Client: What surface of the target does the binder cover?

Consultant: A stretch of loops on a pentapeptide repeat-containing protein from Nostoc sphaeroides, where hydrophobic side chains mix with exposed backbone and acidic residues. The binder is a nanobody. Its structures and outcomes here are all computed, with no measurement behind them.

Client: Here are the sequences, each numbered sequentially rather than by an antibody scheme.

Target: MRPHTAFRLCLYSSQKLQGANLVGALLFEVDLSEADLTGVDLTEAHLEKASLQGATLKGASFDSAELLQTNLSGADLTRADLSFTRLKEAIIFDTKFQDACYNRLTKFSQGFDPVSAGMRWIDID

Starting nanobody: QVQLQESGGGLVQAGGSLRLSCAASGSTGSIDLMGWYRQAPGKQREFVAISIGTYISAAGSVKGRFTISRDNAKNTVYLQMNSLEPEDTAVYYCNVLHGGRSYWGQGTQVTVSA

Predicted starting complex, target first:
């Protein structure tokens, strides 16, 4: 296992000041639409097929989270940490990614361009 | 370590009600998430309902019929199951997140007869 914490430079606002600690949470198929999840720690969480439609996720951490087929339409991921996040087949219509972090191990849906979305690259090599 | 004790399952006729309980013991800190999943024979485990702080949510298939609640003083989560249908037949599992670790109950059988 790579000790990625030694190379993590993706700092979100106030880190975990406001967010619930949901590290490792099993949230597959959960409906979290419109939830206020600002600053939540979803590191290593399982959100396969969950709905985060319209949720506020500013500064949330999805480090190493699984978001296969997660509905993120209309969600606000401004300054979120998407390092090592698996977003394959996620639905991202009108999703805000401004200043969200990603690295070479983040997996996006086909056709998504993180640079055009305003995301910040984190070099982990 | 957290230990979970589920109760309240059983056999009920369609249209009936059951209330499931899951008490967490051994926990001395906050429990961040409590919820219910179920697994019917031959199917994968599926989400039923979740409580995160004051936020609650339920799967679309049970919305309006099942209500999750929790008693933080007792570290206990409840699932009120109304208007039960045969397709609700499953083993129901309590899930608790504490200290970054997910804990599962042993499951309680709910059987809904026509």
């Amino acid at each position: 296992m790579r000790p990625h914490t030694a190379f993590r430079l993706c700092l979100y606002s106030s880190q975990k000041l406001q967010g619930a600690n949901l590290v490792g949470a099993l949230l597959f198929e959960v409906d979290l639409s419109e939830a206020d999840l600002t600053g939540v720690d979803l590191t290593e969480a399982h959100l396969e097929k969950a709905s985060l439609q319209g949720a506020t996720l500013k500064g949330a951490s999805f480090d190493s989270a699984e978001l296969l087929q997660t509905n993120l339409s209309g969600a606000d991921l401004t300054r979120a940490d998407l390092s090592f996040t698996r977003l394959k087949e996620a639905i991202i219509f009108d999703t805000k990614f401004q200043d969200a972090c990603y690295n070479r191990l983040t997996k996006f849906s086909q056709g998504f361009d993180p640079v055009s979305a305003g995301m910040r690259w984190i070099d982990i090599d | 370590q957290v230990q979970l004790q589920e109760s309240g399952g059983g056999l009920v006729q369609a249209g009936g009600s059951l209330r499931l309980s899951c008490a967490a013991s051994g926990s001395t800190g906050s429990i961040d998430l409590m919820g219910w999943y179920r697994q019917a024979p031959g199917k994968q485990r599926e989400f039923v309902a979740i409580s995160i702080g004051t936020y609650i949510s339920a799967a679309g298939s049970v919305k309006g019929r099942f209500t999750i609640s929790r008693d933080n003083a007792k570290n206990t989560v409840y699932l009120q199951m109304n208007s039960l249908e045969p397709e609700d037949t499953a083993v129901y599992y309590c899930n608790v997140l504490h200290g970054g670790r997910s804990y599962w109950g042993q499951g309680t059988q709910v059987t809904v007869s026509a």

How do they meet?

Consultant: CDR1 lies by target N21, L22 and L27, CDR2 reaches L22 and the stretch from V30 to A35, and CDR3 covers L22, A25 and L26. The framework contributes too: binder Y37, F47 and W104 touch the target between L26 and V30, and binder K63 forms a salt bridge with target D31. This is the initial working design, against which variants are compared until one replaces it.

Client: What happens with I52L and S57R in CDR2?

Consultant: The variant ranks worse. Originally, I52 rests against target L22 and S57 hydrogen-bonds to the backbone of target D31. Arginine might seem suited to a nearby aspartate, but it is much longer than serine and may not fit. The new complex is too uncertain to show either residue's contacts.

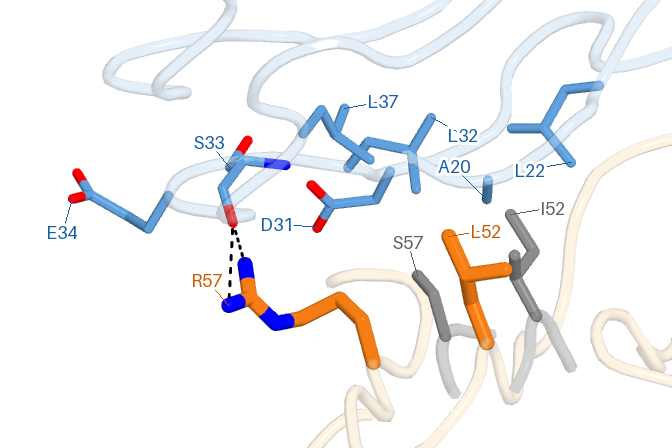
I52L and S57R near target L22 and D31, with old side chains gray, new ones orange and target residues blue. The close-ups each come from a single predicted structure, whose polar contacts are dashed; a bond that most other predictions lack is treated as absent in the text.

Client: And I52K with S102R in CDR3?

Consultant: Computed binding goes down sharply, and no reliable arrangement emerges. I52 and S102 normally lie against target L22 and L26, respectively. Long, charged side chains are plausibly poor partners for those leucines, though either substitution could be responsible.

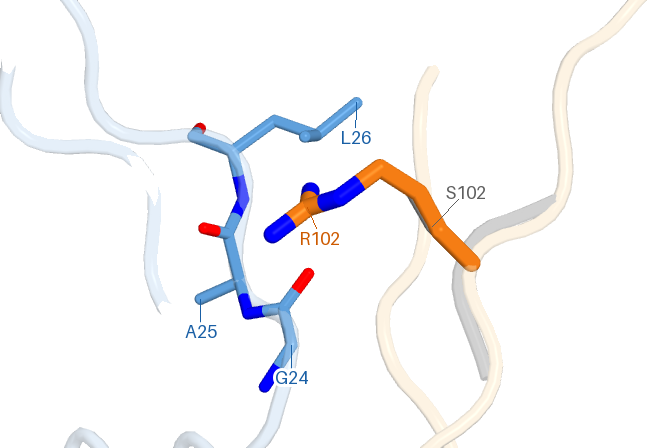
S102R beside target G24, A25 and L26, overlaid on the earlier design's pose.

Client: What about G100E in CDR3?

Consultant: It is predicted to stabilize the complex. Glycine only grazes target V23, whereas glutamate lays its side chain against that valine and hydrogen-bonds to target N21. These gains seem to outweigh binder D32 losing touch with N21. G100E joins the working design.

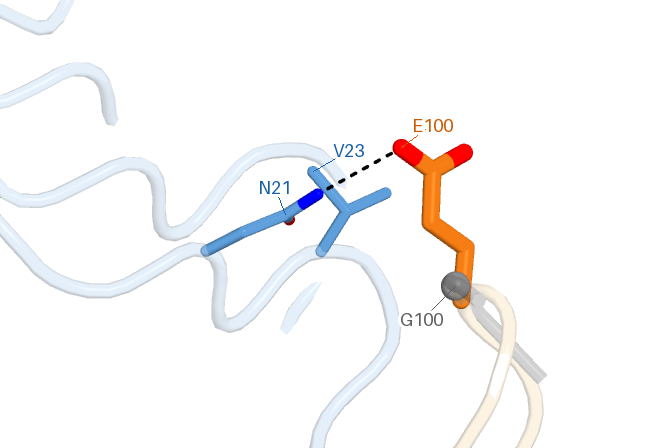
G100E with target N21 and V23.

Client: How do Y55A and L97A fare?

Consultant: They rank far worse. In CDR2, Y55 covers target L32 and A35, while L97 in CDR3 touches target L22 and A25. Alanines remove much hydrophobic surface at both places, but without a dependable model I cannot say which loss matters.

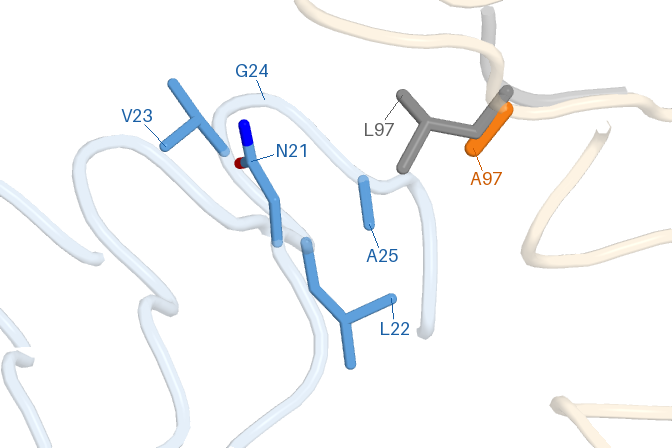
L97A near target L22 and A25, overlaid on the earlier design's pose.

Client: Suppose the substitutions are Y55V and E100W?

Consultant: That pair is predicted to be harmful. Valine only skims target L32, A35 and D36, apparently too short to replace the ring. Tryptophan keeps contact with target V23 but loses the hydrogen bond to N21. Binder I52 gains contact with target L32, while binder S102 loses a hydrogen bond to the backbone of target G24.

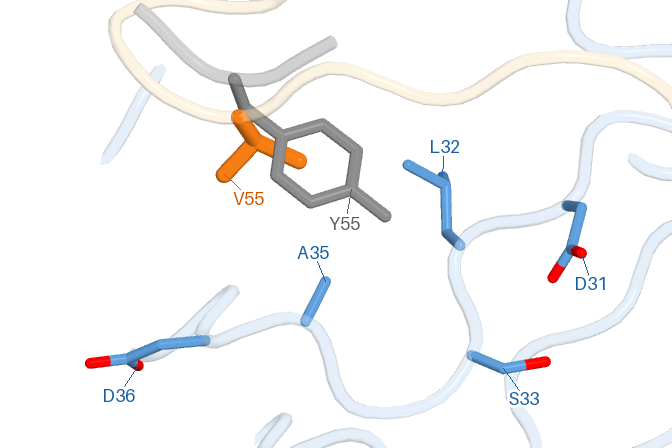
Y55V beside target L32, A35 and D36.

Client: What do L33H in CDR1 and E100K do?

Consultant: They are predicted to destabilize the complex greatly. Histidine puts a polar ring where L33 meets target L22, and lysine reverses the charge beside target N21 and V23. Either could be costly, but the variant's placement is too doubtful to tell.

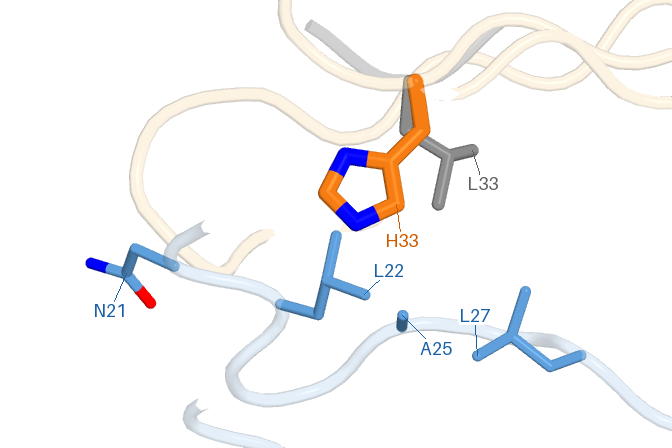
L33H near target L22 and L27, overlaid on the earlier design's pose.

Client: How about Y55F with L97A?

Consultant: Computed binding goes up, and both enter the working design. Phenylalanine still covers target L32 and A35. Alanine gives up target L22 but keeps A25. Around them, binder D32 now touches target A20 and hydrogen-bonds to the backbone of N21, and binder S102 bonds to the backbone of target L26, although binder E100 loses its bond to N21.

A smaller residue at 97 may let the loops settle differently, though the pairing prevents assigning credit. Since L97A is tolerated here, losing the ring is the likelier problem in the earlier double-alanine variant.

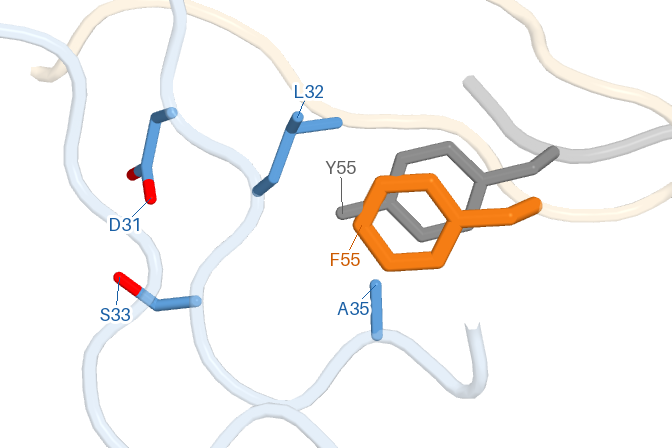
Y55F against target L32 and A35.

Client: What comes of A97L with S102N?

Consultant: This variant ranks worse. Leucine regains target L22, and binder E100 recovers its bond to target N21. However, binder D32 loses target A20 and the N21 backbone, and binder L33 loses target L27. Asparagine at 102 still touches target L26 and bonds to the G24 backbone, but lacks serine's bond to the L26 backbone. This largely undoes the previous rearrangement, suggesting that small residues suit these positions.

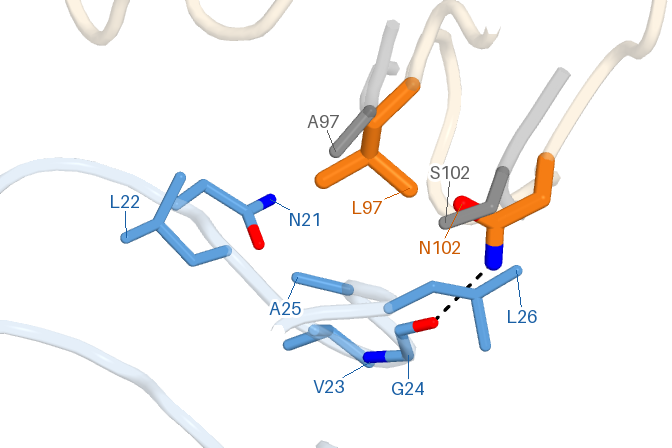
A97L and S102N along target N21 to L26.

Client: And F55L with S57Y?

Consultant: Computed binding falls a long way, leaving no trustworthy structure. Leucine is hydrophobic but lacks the flat ring that lies over target L32 and A35. Tyrosine may also crowd the spot where serine bonds to the backbone of target D31.

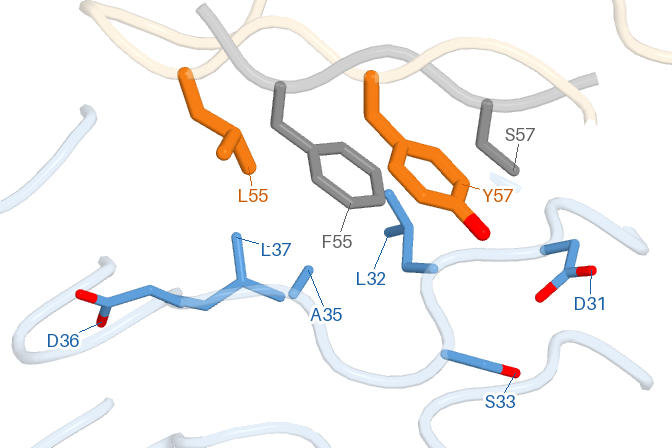
F55L and S57Y near target D31, L32 and A35.

Client: What is the effect of I52L with N95S in CDR3?

Consultant: The pair is predicted to be harmless, with no clear gain, so the working design stays. Leucine meets target L22 as isoleucine does. N95 only brushes target L26, and serine has no consistent contact. Binder D32 and S102 lose their bonds to the backbone of target N21 and G24, respectively, at little apparent cost. This tolerance makes S57R the likelier culprit in the opening variant.

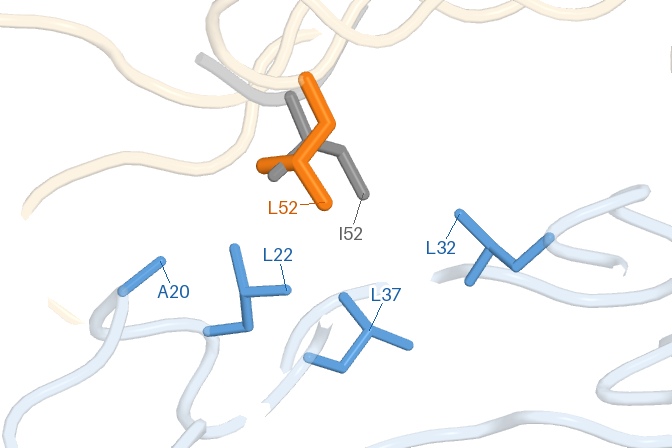
I52L among target A20, L22, L32 and L37.

Client: What about D32K in CDR1 and S102A?

Consultant: These are predicted to be very harmful. D32 touches target A20 and bonds to the N21 backbone, while S102 bonds to the backbone of target G24 and L26. Lysine cannot accept hydrogen bonds as aspartate does, and alanine lacks serine's hydroxyl. That may explain it, though the new contacts cannot be modelled reliably.

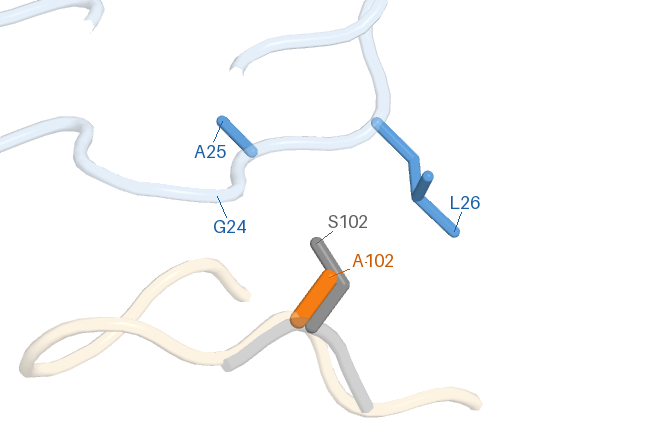
S102A beside target G24, A25 and L26, overlaid on the earlier design's pose.

Client: How does F55Y with E100R compare?

Consultant: Computed binding goes down. Tyrosine keeps target L32 and A35 and adds a hydrogen bond to the S33 backbone. Arginine keeps target V23 and forms a salt bridge with target E44. Yet binder F47 loses target E29, and binder S102 loses its bonds to the backbone of target G24 and L26. The new polar contacts may come at the expense of the wider fit.

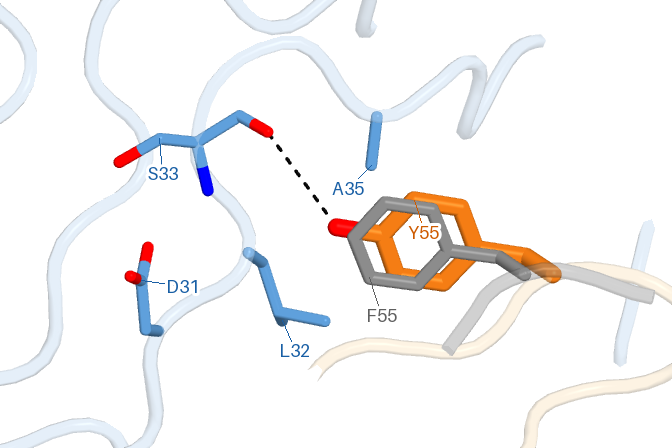
F55Y near target L32, S33 and A35.

Client: And F55Y with S57N?

Consultant: This combination is predicted to be helpful and becomes the working design. Tyrosine again covers target L32 and A35 and bonds to the S33 backbone. Asparagine preserves serine's bond to the backbone of target D31, and its amide can reach further, adding a bond to that residue's side chain. Binder I50 and I52 also gain contact with target L32. Because F55Y appears in both variants, the contrast points to S57N helping, E100R hurting, or both.

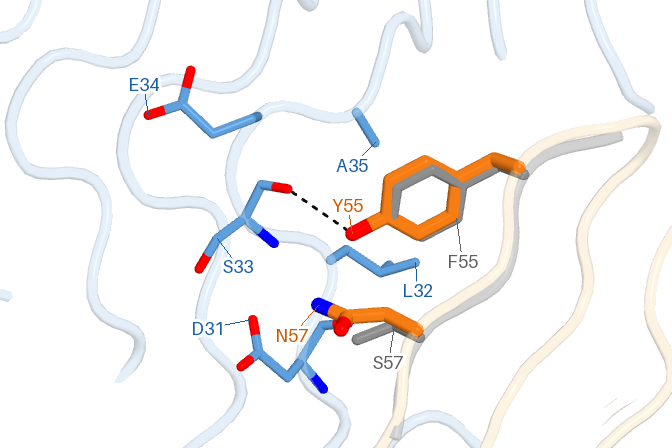
F55Y and S57N along target D31 to A35.

Client: What happens with L33N and E100A?

Consultant: The variant ranks much worse. L33 spans target L22 and L27, whereas asparagine keeps only L22 and brings a polar group to a hydrophobic patch. Alanine at 100 scarcely reaches target V23, which glutamate covers. Both substitutions thin the nonpolar contact, so both may contribute.

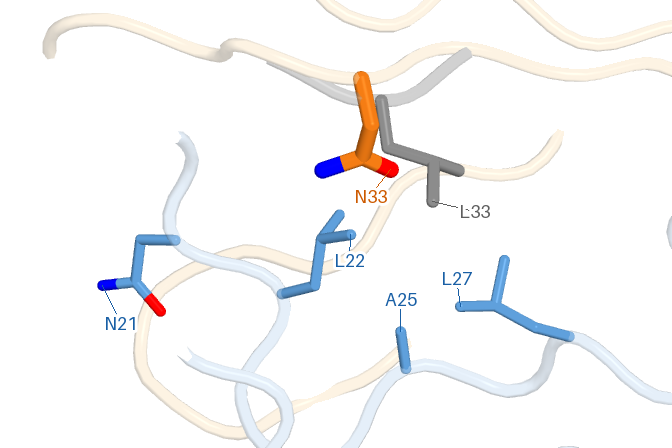
L33N near target L22 and L27.

Client: How about A58P in CDR2 with S102N?

Consultant: They are predicted to destabilize the complex severely, and its geometry becomes uncertain. A58 makes only glancing contact with target D31, but proline could distort the backbone next to binder N57. Asparagine may again be a poorer match than serine for the backbone of target G24 and L26. The earlier S102N variant retains a defined interface, which casts some suspicion on proline.

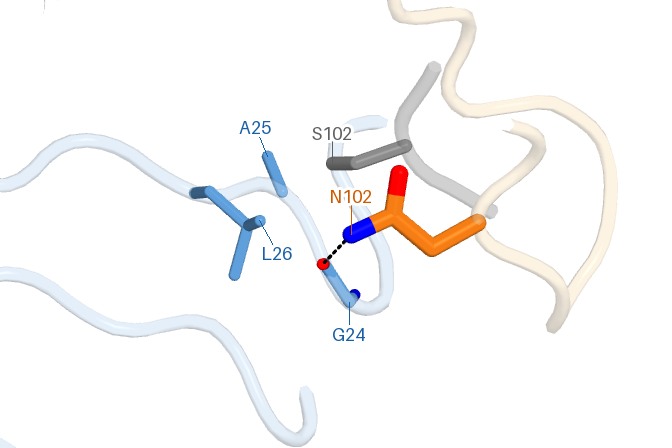
S102N beside target G24, A25 and L26.

Client: What does I52V do alone?

Consultant: Computed binding is about unchanged, and I52 stays. Isoleucine nestles against target L22, L32 and L37, while the shorter valine only brushes these and A20. The contacts alone do not explain why that costs so little, but the position appears to accept several aliphatic shapes.

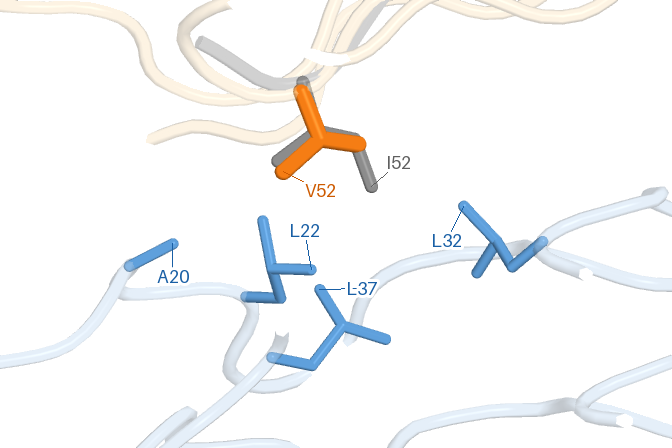
I52V among target A20, L22, L32 and L37.

Client: And I50Y with Y55L, both in CDR2?

Consultant: That ranks far worse, with no credible placement on the target. I50 fits against target V30 and L32, where tyrosine may be too bulky. Leucine at 55 removes both the ring over target L32 and A35 and the hydroxyl available to the S33 backbone.

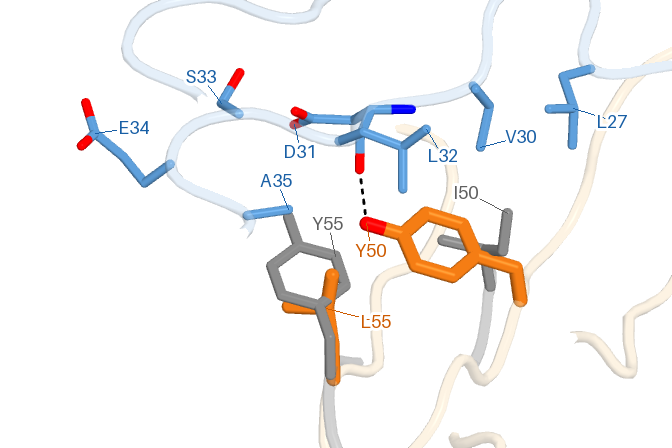
I50Y and Y55L near target V30, L32, S33 and A35.

Client: Which design is best overall?

Consultant: The one carrying S57N, L97A and G100E, with position 55 back at its original tyrosine. It ranks far better than the start and has a confidently predicted interface.

Its sequence is: QVQLQESGGGLVQAGGSLRLSCAASGSTGSIDLMGWYRQAPGKQREFVAISIGTYINAAGSVKGRFTISRDNAKNTVYLQMNSLEPEDTAVYYCNVAHGERSYWGQGTQVTVSA

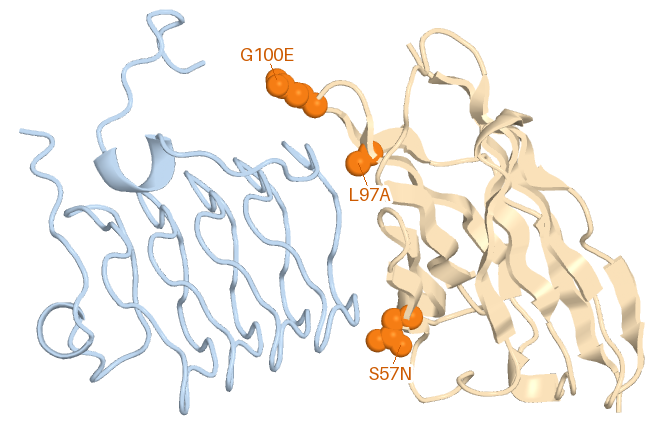
The whole final complex, with the target pale blue, the binder pale orange and side chains that differ from the start as orange spheres.

Client: So what does this target want from a binder?

Consultant: The predictions favor hydrophobic cover for its leucines, with compact polar residues along its exposed backbone. On the binder, that means leucine at 33 against target L22 and L27, isoleucine at 50 against V30 and L32, and an aliphatic residue at 52. Position 55 favors an aromatic ring over target L32 and A35, as every variant without one ranks lower.

Among polar residues, the predictions favor binder D32 by target N21, N57 by target D31, and S102 along target G24 to L26. Glutamate at 100, beside target V23, is the only gain shown in isolation, and alanine suffices at 97. Framework residues Y37, F47, K63 and W104 complete the interface, though no variant tests them.

The predictions disfavor polar replacements at 33, bulk at 50, large side chains at 57, proline at 58 and anything tried in place of S102. Every variant adding lysine or arginine also ranks lower, despite the target's acidic residues. These warnings all come from paired substitutions, so they apply more firmly to the combinations than to any single residue.